# Side-chain edits to a minibinder against ferrous iron transport protein A

The starting design is an 87-residue minibinder modelled against ferrous iron transport protein A from Anaerolineales. Every structure and outcome described here comes from a computational prediction, and none from measurement.

Target sequence: MNDELNISLKPQTESAGPAMPLSMVNRGEAVIVRQVNGCKTVRQRLIDLGLNPGAQIHVLKNEPSGPMILAVKGDGRLALGRGMTHHILVTAVSQ

Starting design: SLEEVIERFIEKVKKGKIIIDEAGFIYIKFEGDHYAFFVDEKNLEKLLKEYLNALREYMKERGMSDEEFAKRLAKLIDELVEERRKQ

Structure prediction before any mutation:
């Protein structure tokens, strides 16, 4: 009964922990996009710009009084107001 | 001044001289990166001020002075206005 060798090796995932709003992610952290909520037109544009489920993104700027600036695929950047980032769910990357 | 250039950017957007796409995004290329700024009509000026100041601070951390940022932003404004005129 030592199948725990694989279990004790821990699941190998790119993300860890429960999903959280993107607005809670600190500067310098990378996260995995889980869900983008919002009106259909904006949601689809965000997905097209690189916020698709499963995408890894990086928070470049997150000031308490300012917007978030995200690094998305390639050389893409997104600037989103804090109200929008409440509606984007992400999980932490265990790296 | 930097404040004057930021207000000029906002003025051009408000006057329709800089493109906003159908989903509410303004696209710029700045220092080799492509940015998409999400705006809405109700908060347009507030969001643009916040975005440009955040970009300024991000560039300052990467070694760009406020004076150099203002110069490059002014050039970007001219390019975006010309892009709109060609539409």

The binder's second strand pairs with the target's backbone at Asp75, Arg77 and Ala79. On one side of this pairing, the binder's first strand and the preceding acidic loop meet a target helix bearing Arg45, Leu46 and Leu49. On the other, the binder's second helix lies across the target's Leu60, Lys61 and Pro67. Each round edits the best design so far and is compared with it.

1. Changing tyrosine 35 to glutamate, in the second strand, is strongly disfavored by the calculation. Tyr35 lies against the target's Arg77, and with glutamate there is no reliable model of the complex. A carboxylate could in principle pair with arginine, but it apparently cannot replace the ring's broad surface.

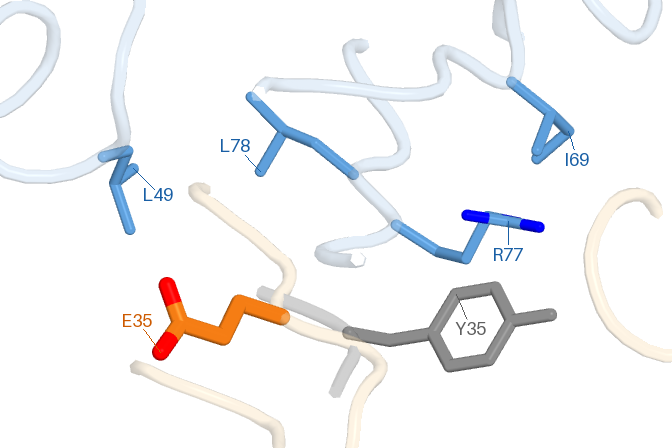
Tyrosine 35 to glutamate near the target's Ile69 and Arg77, with the old side chain gray, the new one orange and target residues blue. Only one of the repeated predictions is pictured each time, with dashes for its possible hydrogen bonds; some don't hold up in repeat predictions, and the text doesn't count them.

2. Two second-strand edits, aspartate 33 to glutamate and phenylalanine 37 to leucine, come out ahead in the prediction. Glu33 keeps the packing and salt bridge with the target's Arg77, while Leu37 only grazes the target's Ala79, on which the phenylalanine rested. The longer acid may reach Arg77 more comfortably, but the contacts do not explain the gain. Both edits are carried forward.

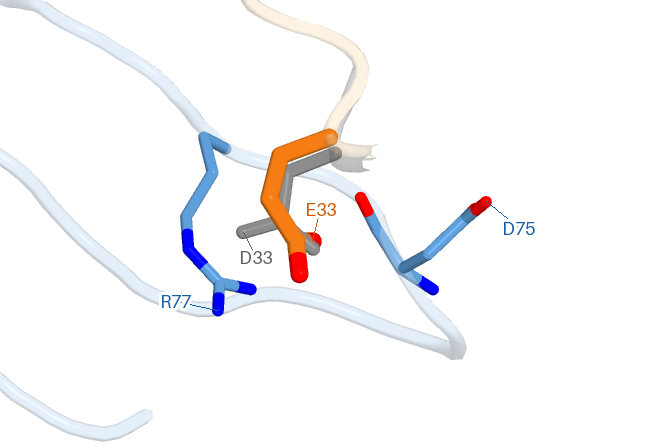
Aspartate 33 to glutamate beside the target's Asp75 and Arg77.

3. With histidine 34 to lysine, tyrosine 35 to histidine and alanine 36 to lysine, the modelled interaction gets much weaker. No dependable placement emerges. The original residues form the core of the paired strand, with Ala36 against the target's Leu49. Putting a long, charged chain on that nonpolar surface is a plausible cause, though any of the three edits could contribute.

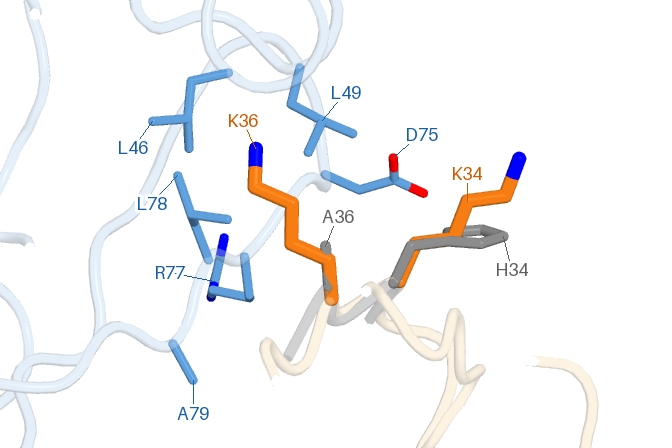
Alanine 36 to lysine and histidine 34 to lysine, laid onto the earlier pose near the target's Leu49, Asp75 and Arg77.

4. Tyrosine 27 to aspartate in the first strand, histidine 34 to lysine and glutamate 50 to leucine in the second helix are together expected to hurt badly. Asp27 turns a hydrogen bond with the target's Arg45 into a salt bridge, but the binder's Glu22 loses its own bridge to that arginine. Lys34, despite its complementary charge, gives up histidine's backbone and side-chain bonds to the target's Asp75. Leu50 hardly reaches the target's Pro67, where the glutamate packed. These losses seem to outweigh the new charge pair.

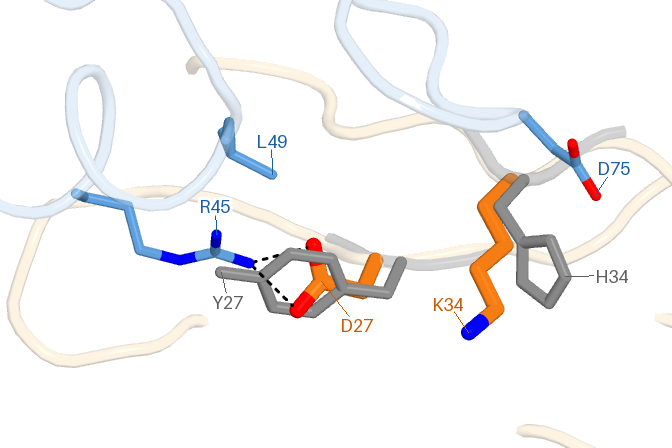
Histidine 34 to lysine and tyrosine 27 to aspartate, with the target's Arg45, Leu49 and Asp75.

5. The edit of tyrosine 35 to tryptophan comes out far ahead in the prediction. Trp35 still lies against the target's Arg77 and now also reaches its Ile69. In the binder's second helix, Ala54 gains contact with Ile69 and Tyr58 forms a hydrogen bond to Arg77. The larger ring probably fills space between the arginine and the hydrophobic isoleucine, helping the helix settle. This single edit is carried forward.

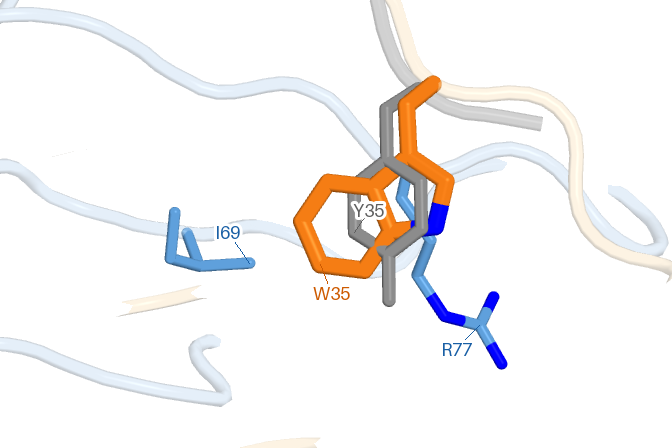
Tyrosine 35 to tryptophan with the target's Ile69 and Arg77.

6. The calculation strongly disfavors glutamate 22 to tyrosine, phenylalanine 25 to glutamine and tyrosine 51 to isoleucine in combination. The binder's position becomes uncertain, so only the old contacts are known. In the acidic loop, Glu22 pairs with the target's Arg45, and in the first strand Phe25 covers the target's Arg45, Leu46, Leu49 and Leu78. From the second helix, Tyr51 packs against the target's Pro67, Ala79 and Leu80 and hydrogen-bonds to the backbone of its Gly81. Losing a charge and both original rings at once may leave too little to hold the binder.

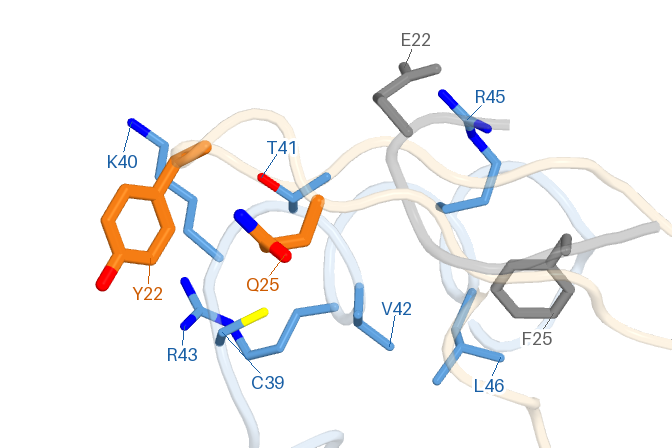
Phenylalanine 25 to glutamine and glutamate 22 to tyrosine, laid onto the earlier pose beside the target's Val42, Arg45 and Leu46.

7. Phenylalanine 25 to leucine and alanine 36 to leucine put the design far behind in the prediction. Leu36 keeps the strand pairing and adds contact with the target's Leu78, but Leu25 leaves the patch that phenylalanine covered and only brushes the target's Leu49. The binder's Glu22 and Tyr27 also lose their bonds to the target's Arg45, and Glu33 stops packing against the target's Arg77. Hydrophobic character alone seems insufficient: position 25 may need a flat ring, or Leu36 may crowd it.

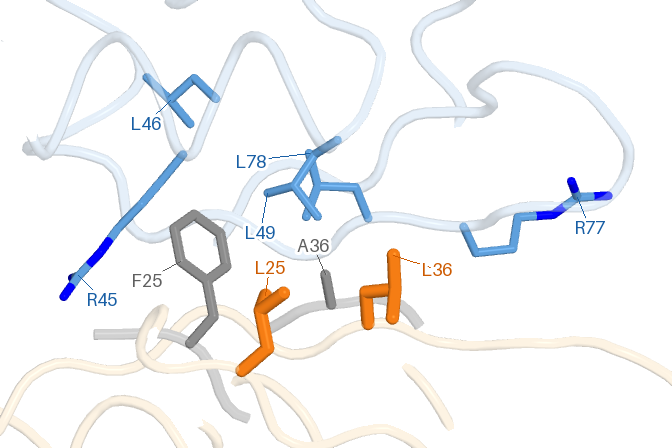
Alanine 36 to leucine and phenylalanine 25 to leucine among the target's Arg45, Leu46, Leu49 and Leu78.

8. The modelled interaction gets much weaker with tryptophan 35 to alanine, alanine 36 to leucine and glutamate 61 to tyrosine. No trustworthy complex results. The edits remove the ring over the target's Ile69 and Arg77, enlarge its neighbor, and take away the second helix's charge pair with the target's Arg27. Given round 1, the missing ring is a likely contributor.

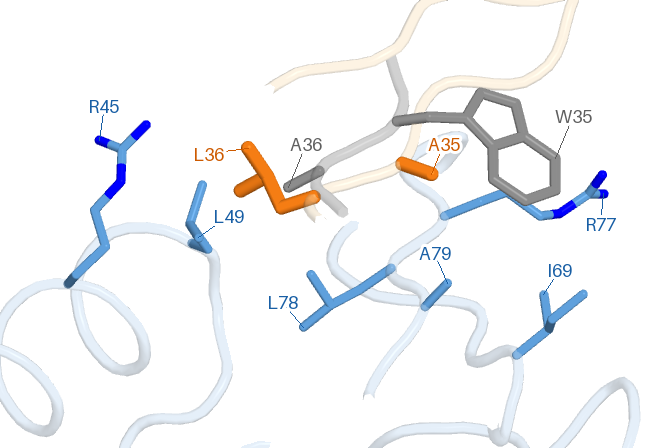
Alanine 36 to leucine and tryptophan 35 to alanine, with the target's Leu49, Ile69, Arg77 and Leu78.

9. Shortening glutamate 22 to aspartate leaves the prediction about level. Both acids form a salt bridge with the target's Arg45, suggesting that the loop accommodates either length. The edit is not kept.

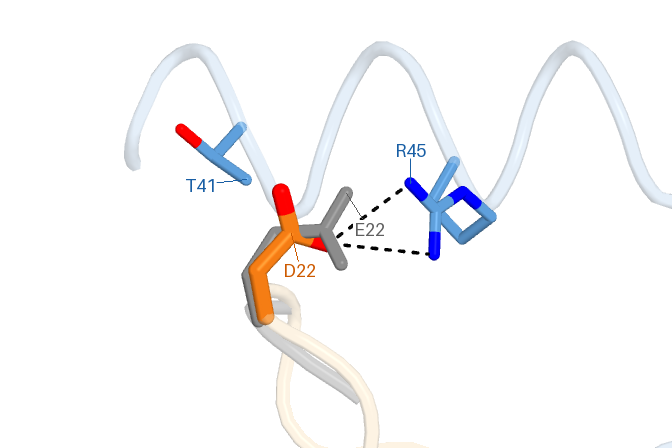
Glutamate 22 to aspartate near the target's Thr41 and Arg45.

10. Tyrosine 27 to phenylalanine, glycine 32 to aspartate in a loop, and phenylalanine 38 to lysine in the second strand make little difference to the calculation. Phe27 trades the hydrogen bond to the target's Arg45 for packing against its Leu49, and the binder's Glu22 loses its salt bridge. Position 32 stays at the fringe of the target's Asp75. Lys38 retains contact with the target's Val42, Leu80 and Met84, presumably through its hydrocarbon stem, so a ring seems optional there. None of these edits is kept.

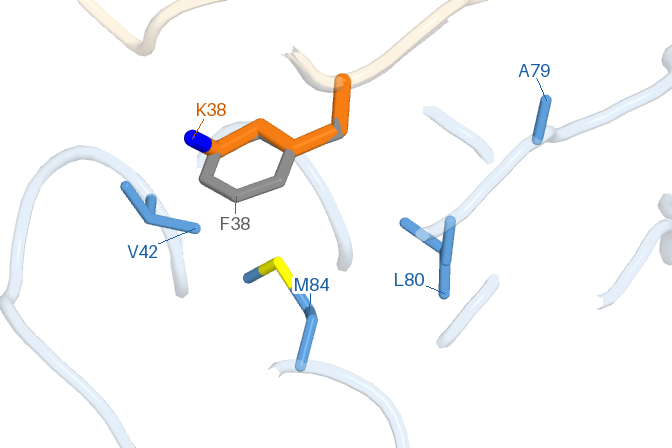
Phenylalanine 38 to lysine with the target's Val42, Ala79, Leu80 and Met84.

11. Alanine 36 to valine, with alanine 54 to leucine and glutamate 57 to tyrosine in the second helix, is expected to hurt considerably. Val36 adds contact with the target's Leu78, and Leu54 spreads from the target's Ile69 onto Lys61, Glu63 and Pro67. However, Tyr57 forfeits the salt bridge to Lys61, and the binder's His34 loses its bonds to the target's Asp75. The added bulk may pry apart the end of the paired strand.

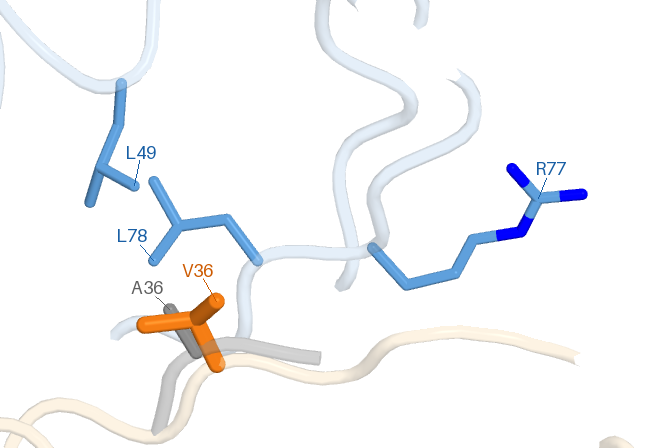
Alanine 36 to valine near the target's Leu49, Arg77 and Leu78.

12. A variant combining glutamate 22 to aspartate, histidine 34 to valine and asparagine 43 to glutamine falls far behind in the prediction. Asp22 keeps its salt bridge and was neutral alone, while loop position 43 has no steady contact with the target in either form. That points to Val34, which keeps the backbone bond to the target's Arg77 but loses histidine's bonds to its Asp75. Valine has no side-chain donor to offer that acid.

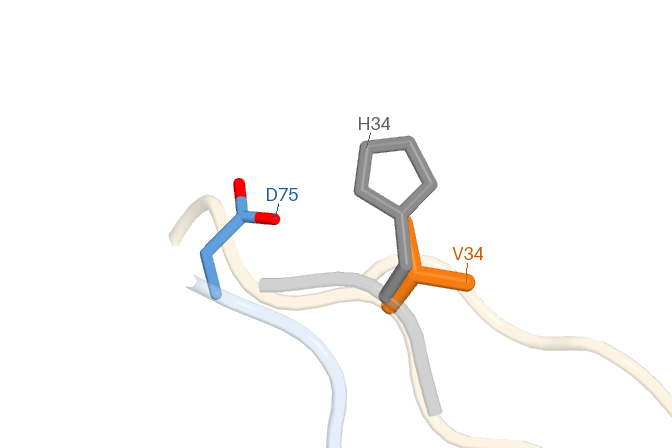
Histidine 34 to valine beside the target's Asp75.

13. Aspartate 21 to serine, histidine 34 to tyrosine and tyrosine 51 to leucine are jointly disfavored by the calculation. Ser21 and the binder's Glu22 both lack the former bridges to the target's Arg45, and Tyr34 loses the bonds to its Asp75. Leu51 preserves the packing but has no hydroxyl for the target's Gly81. The second helix also rearranges its contacts, with Glu57 releasing the target's Lys61. The cost probably reflects several lost polar links.

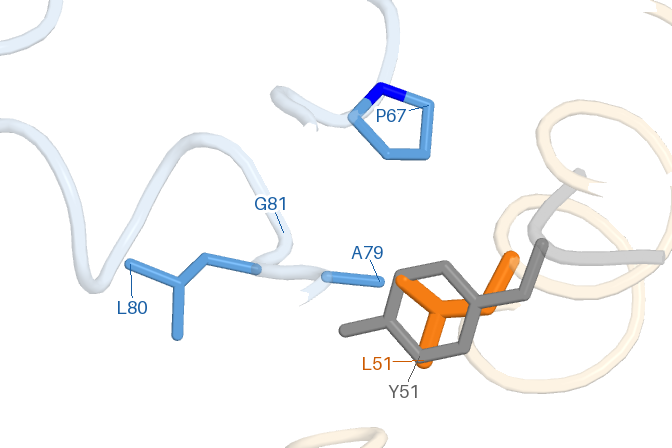
Tyrosine 51 to leucine with the target's Pro67, Ala79, Leu80 and Gly81.

14. Phenylalanine 38 to tyrosine, tyrosine 51 to serine and alanine 54 to aspartate make the modelled interaction much weaker. The binder has no well-defined placement. All three edits put more polar groups where the old residues met nonpolar target surface, including Met84, Pro67 and Ile69 respectively. Serine also removes most of Tyr51's bulk, and the aspartate may be costly to bury.

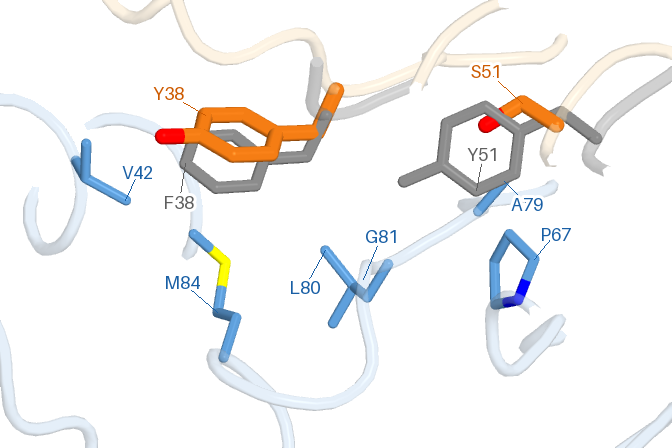
Phenylalanine 38 to tyrosine and tyrosine 51 to serine, with the target's Val42, Pro67, Leu80 and Met84.

15. Glutamate 22 to aspartate, phenylalanine 38 to leucine and leucine 55 to isoleucine in the second helix are together favored by the calculation. Asp22 keeps the bridge to the target's Arg45. Leu38 gives up the target's Val42 but retains Leu80, Met84 and the backbone bond to Ala79. Position 55 makes no steady target contact before or after. Since Asp22 was neutral alone, a better fit at 38 or better internal packing at 55 may be responsible, though the contacts show no gain. All three edits are carried forward.

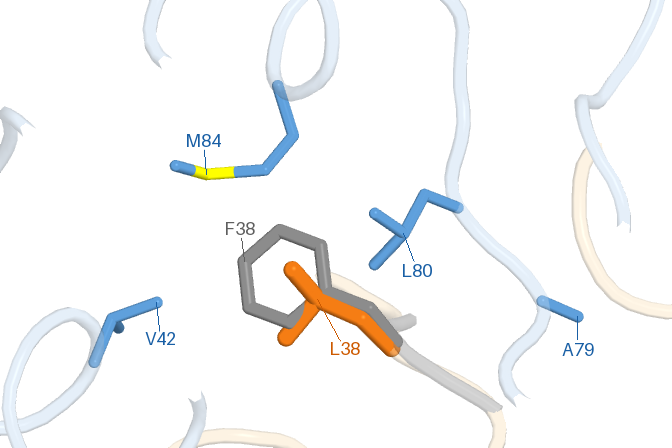
Phenylalanine 38 to leucine with the target's Val42, Ala79, Leu80 and Met84.

16. Leucine 38 to isoleucine, glutamate 41 to arginine and tyrosine 51 to glutamine come out behind in the prediction. Ile38 loses the target's Met84, while loop position 41 stays clear of the interface. Gln51 loses the target's Leu80 and moves its hydrogen bond from the target's Gly81 to Ala79. The binder's Ala23 and Phe25 gain the target's Val42, but Phe25 leaves Leu78, and Ala54 shifts from Lys61 and Ile69 to Pro67. Thinner coverage around Leu80 and Met84 may explain the decline.

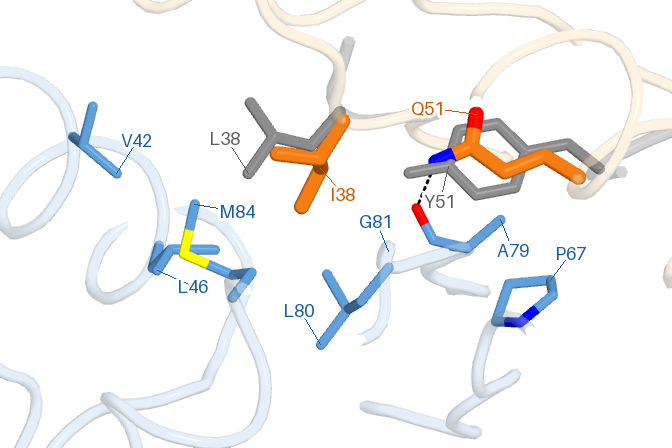
Leucine 38 to isoleucine and tyrosine 51 to glutamine near the target's Pro67, Leu80, Gly81 and Met84.

The best design overall comes from round 15 and carries Asp22, Glu33, Trp35, Leu37, Leu38 and Ile55. It comes out far ahead of the start in the prediction, with a confidently modelled interface.

Final design: SLEEVIERFIEKVKKGKIIIDDAGFIYIKFEGEHWALLVDEKNLEKLLKEYLNAIREYMKERGMSDEEFAKRLAKLIDELVEERRKQ

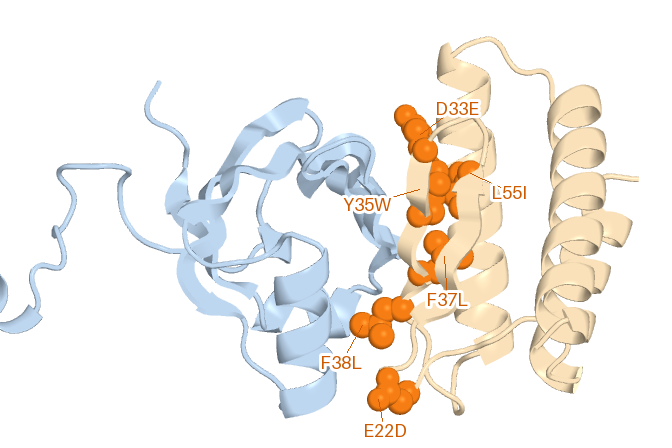
The final complex, with the target pale blue, the binder pale orange and side chains that differ from the start as orange spheres.

Against this target, the predictions favor a strand paired with the target's Asp75, Arg77 and Ala79. The clearest preference is for a large aromatic at binder position 35, with tryptophan covering the target's Ile69 and Arg77. Mostly on the evidence of combined edits, they also favor His34 for bonding to the target's Asp75, Phe25 over its leucine patch, and Tyr51 for both packing and reaching its Gly81. Position 38 is more tolerant, with leucine suiting the target's Leu80 and Met84. Acids at binder positions 21, 22, 33, 57 and 61 complement the target's Arg45, Arg77, Lys61 and Arg27. The changes to avoid, by these calculations, are removing the rings at 25, 35 and 51, replacing His34, and enlarging the alanines at 36 and 54.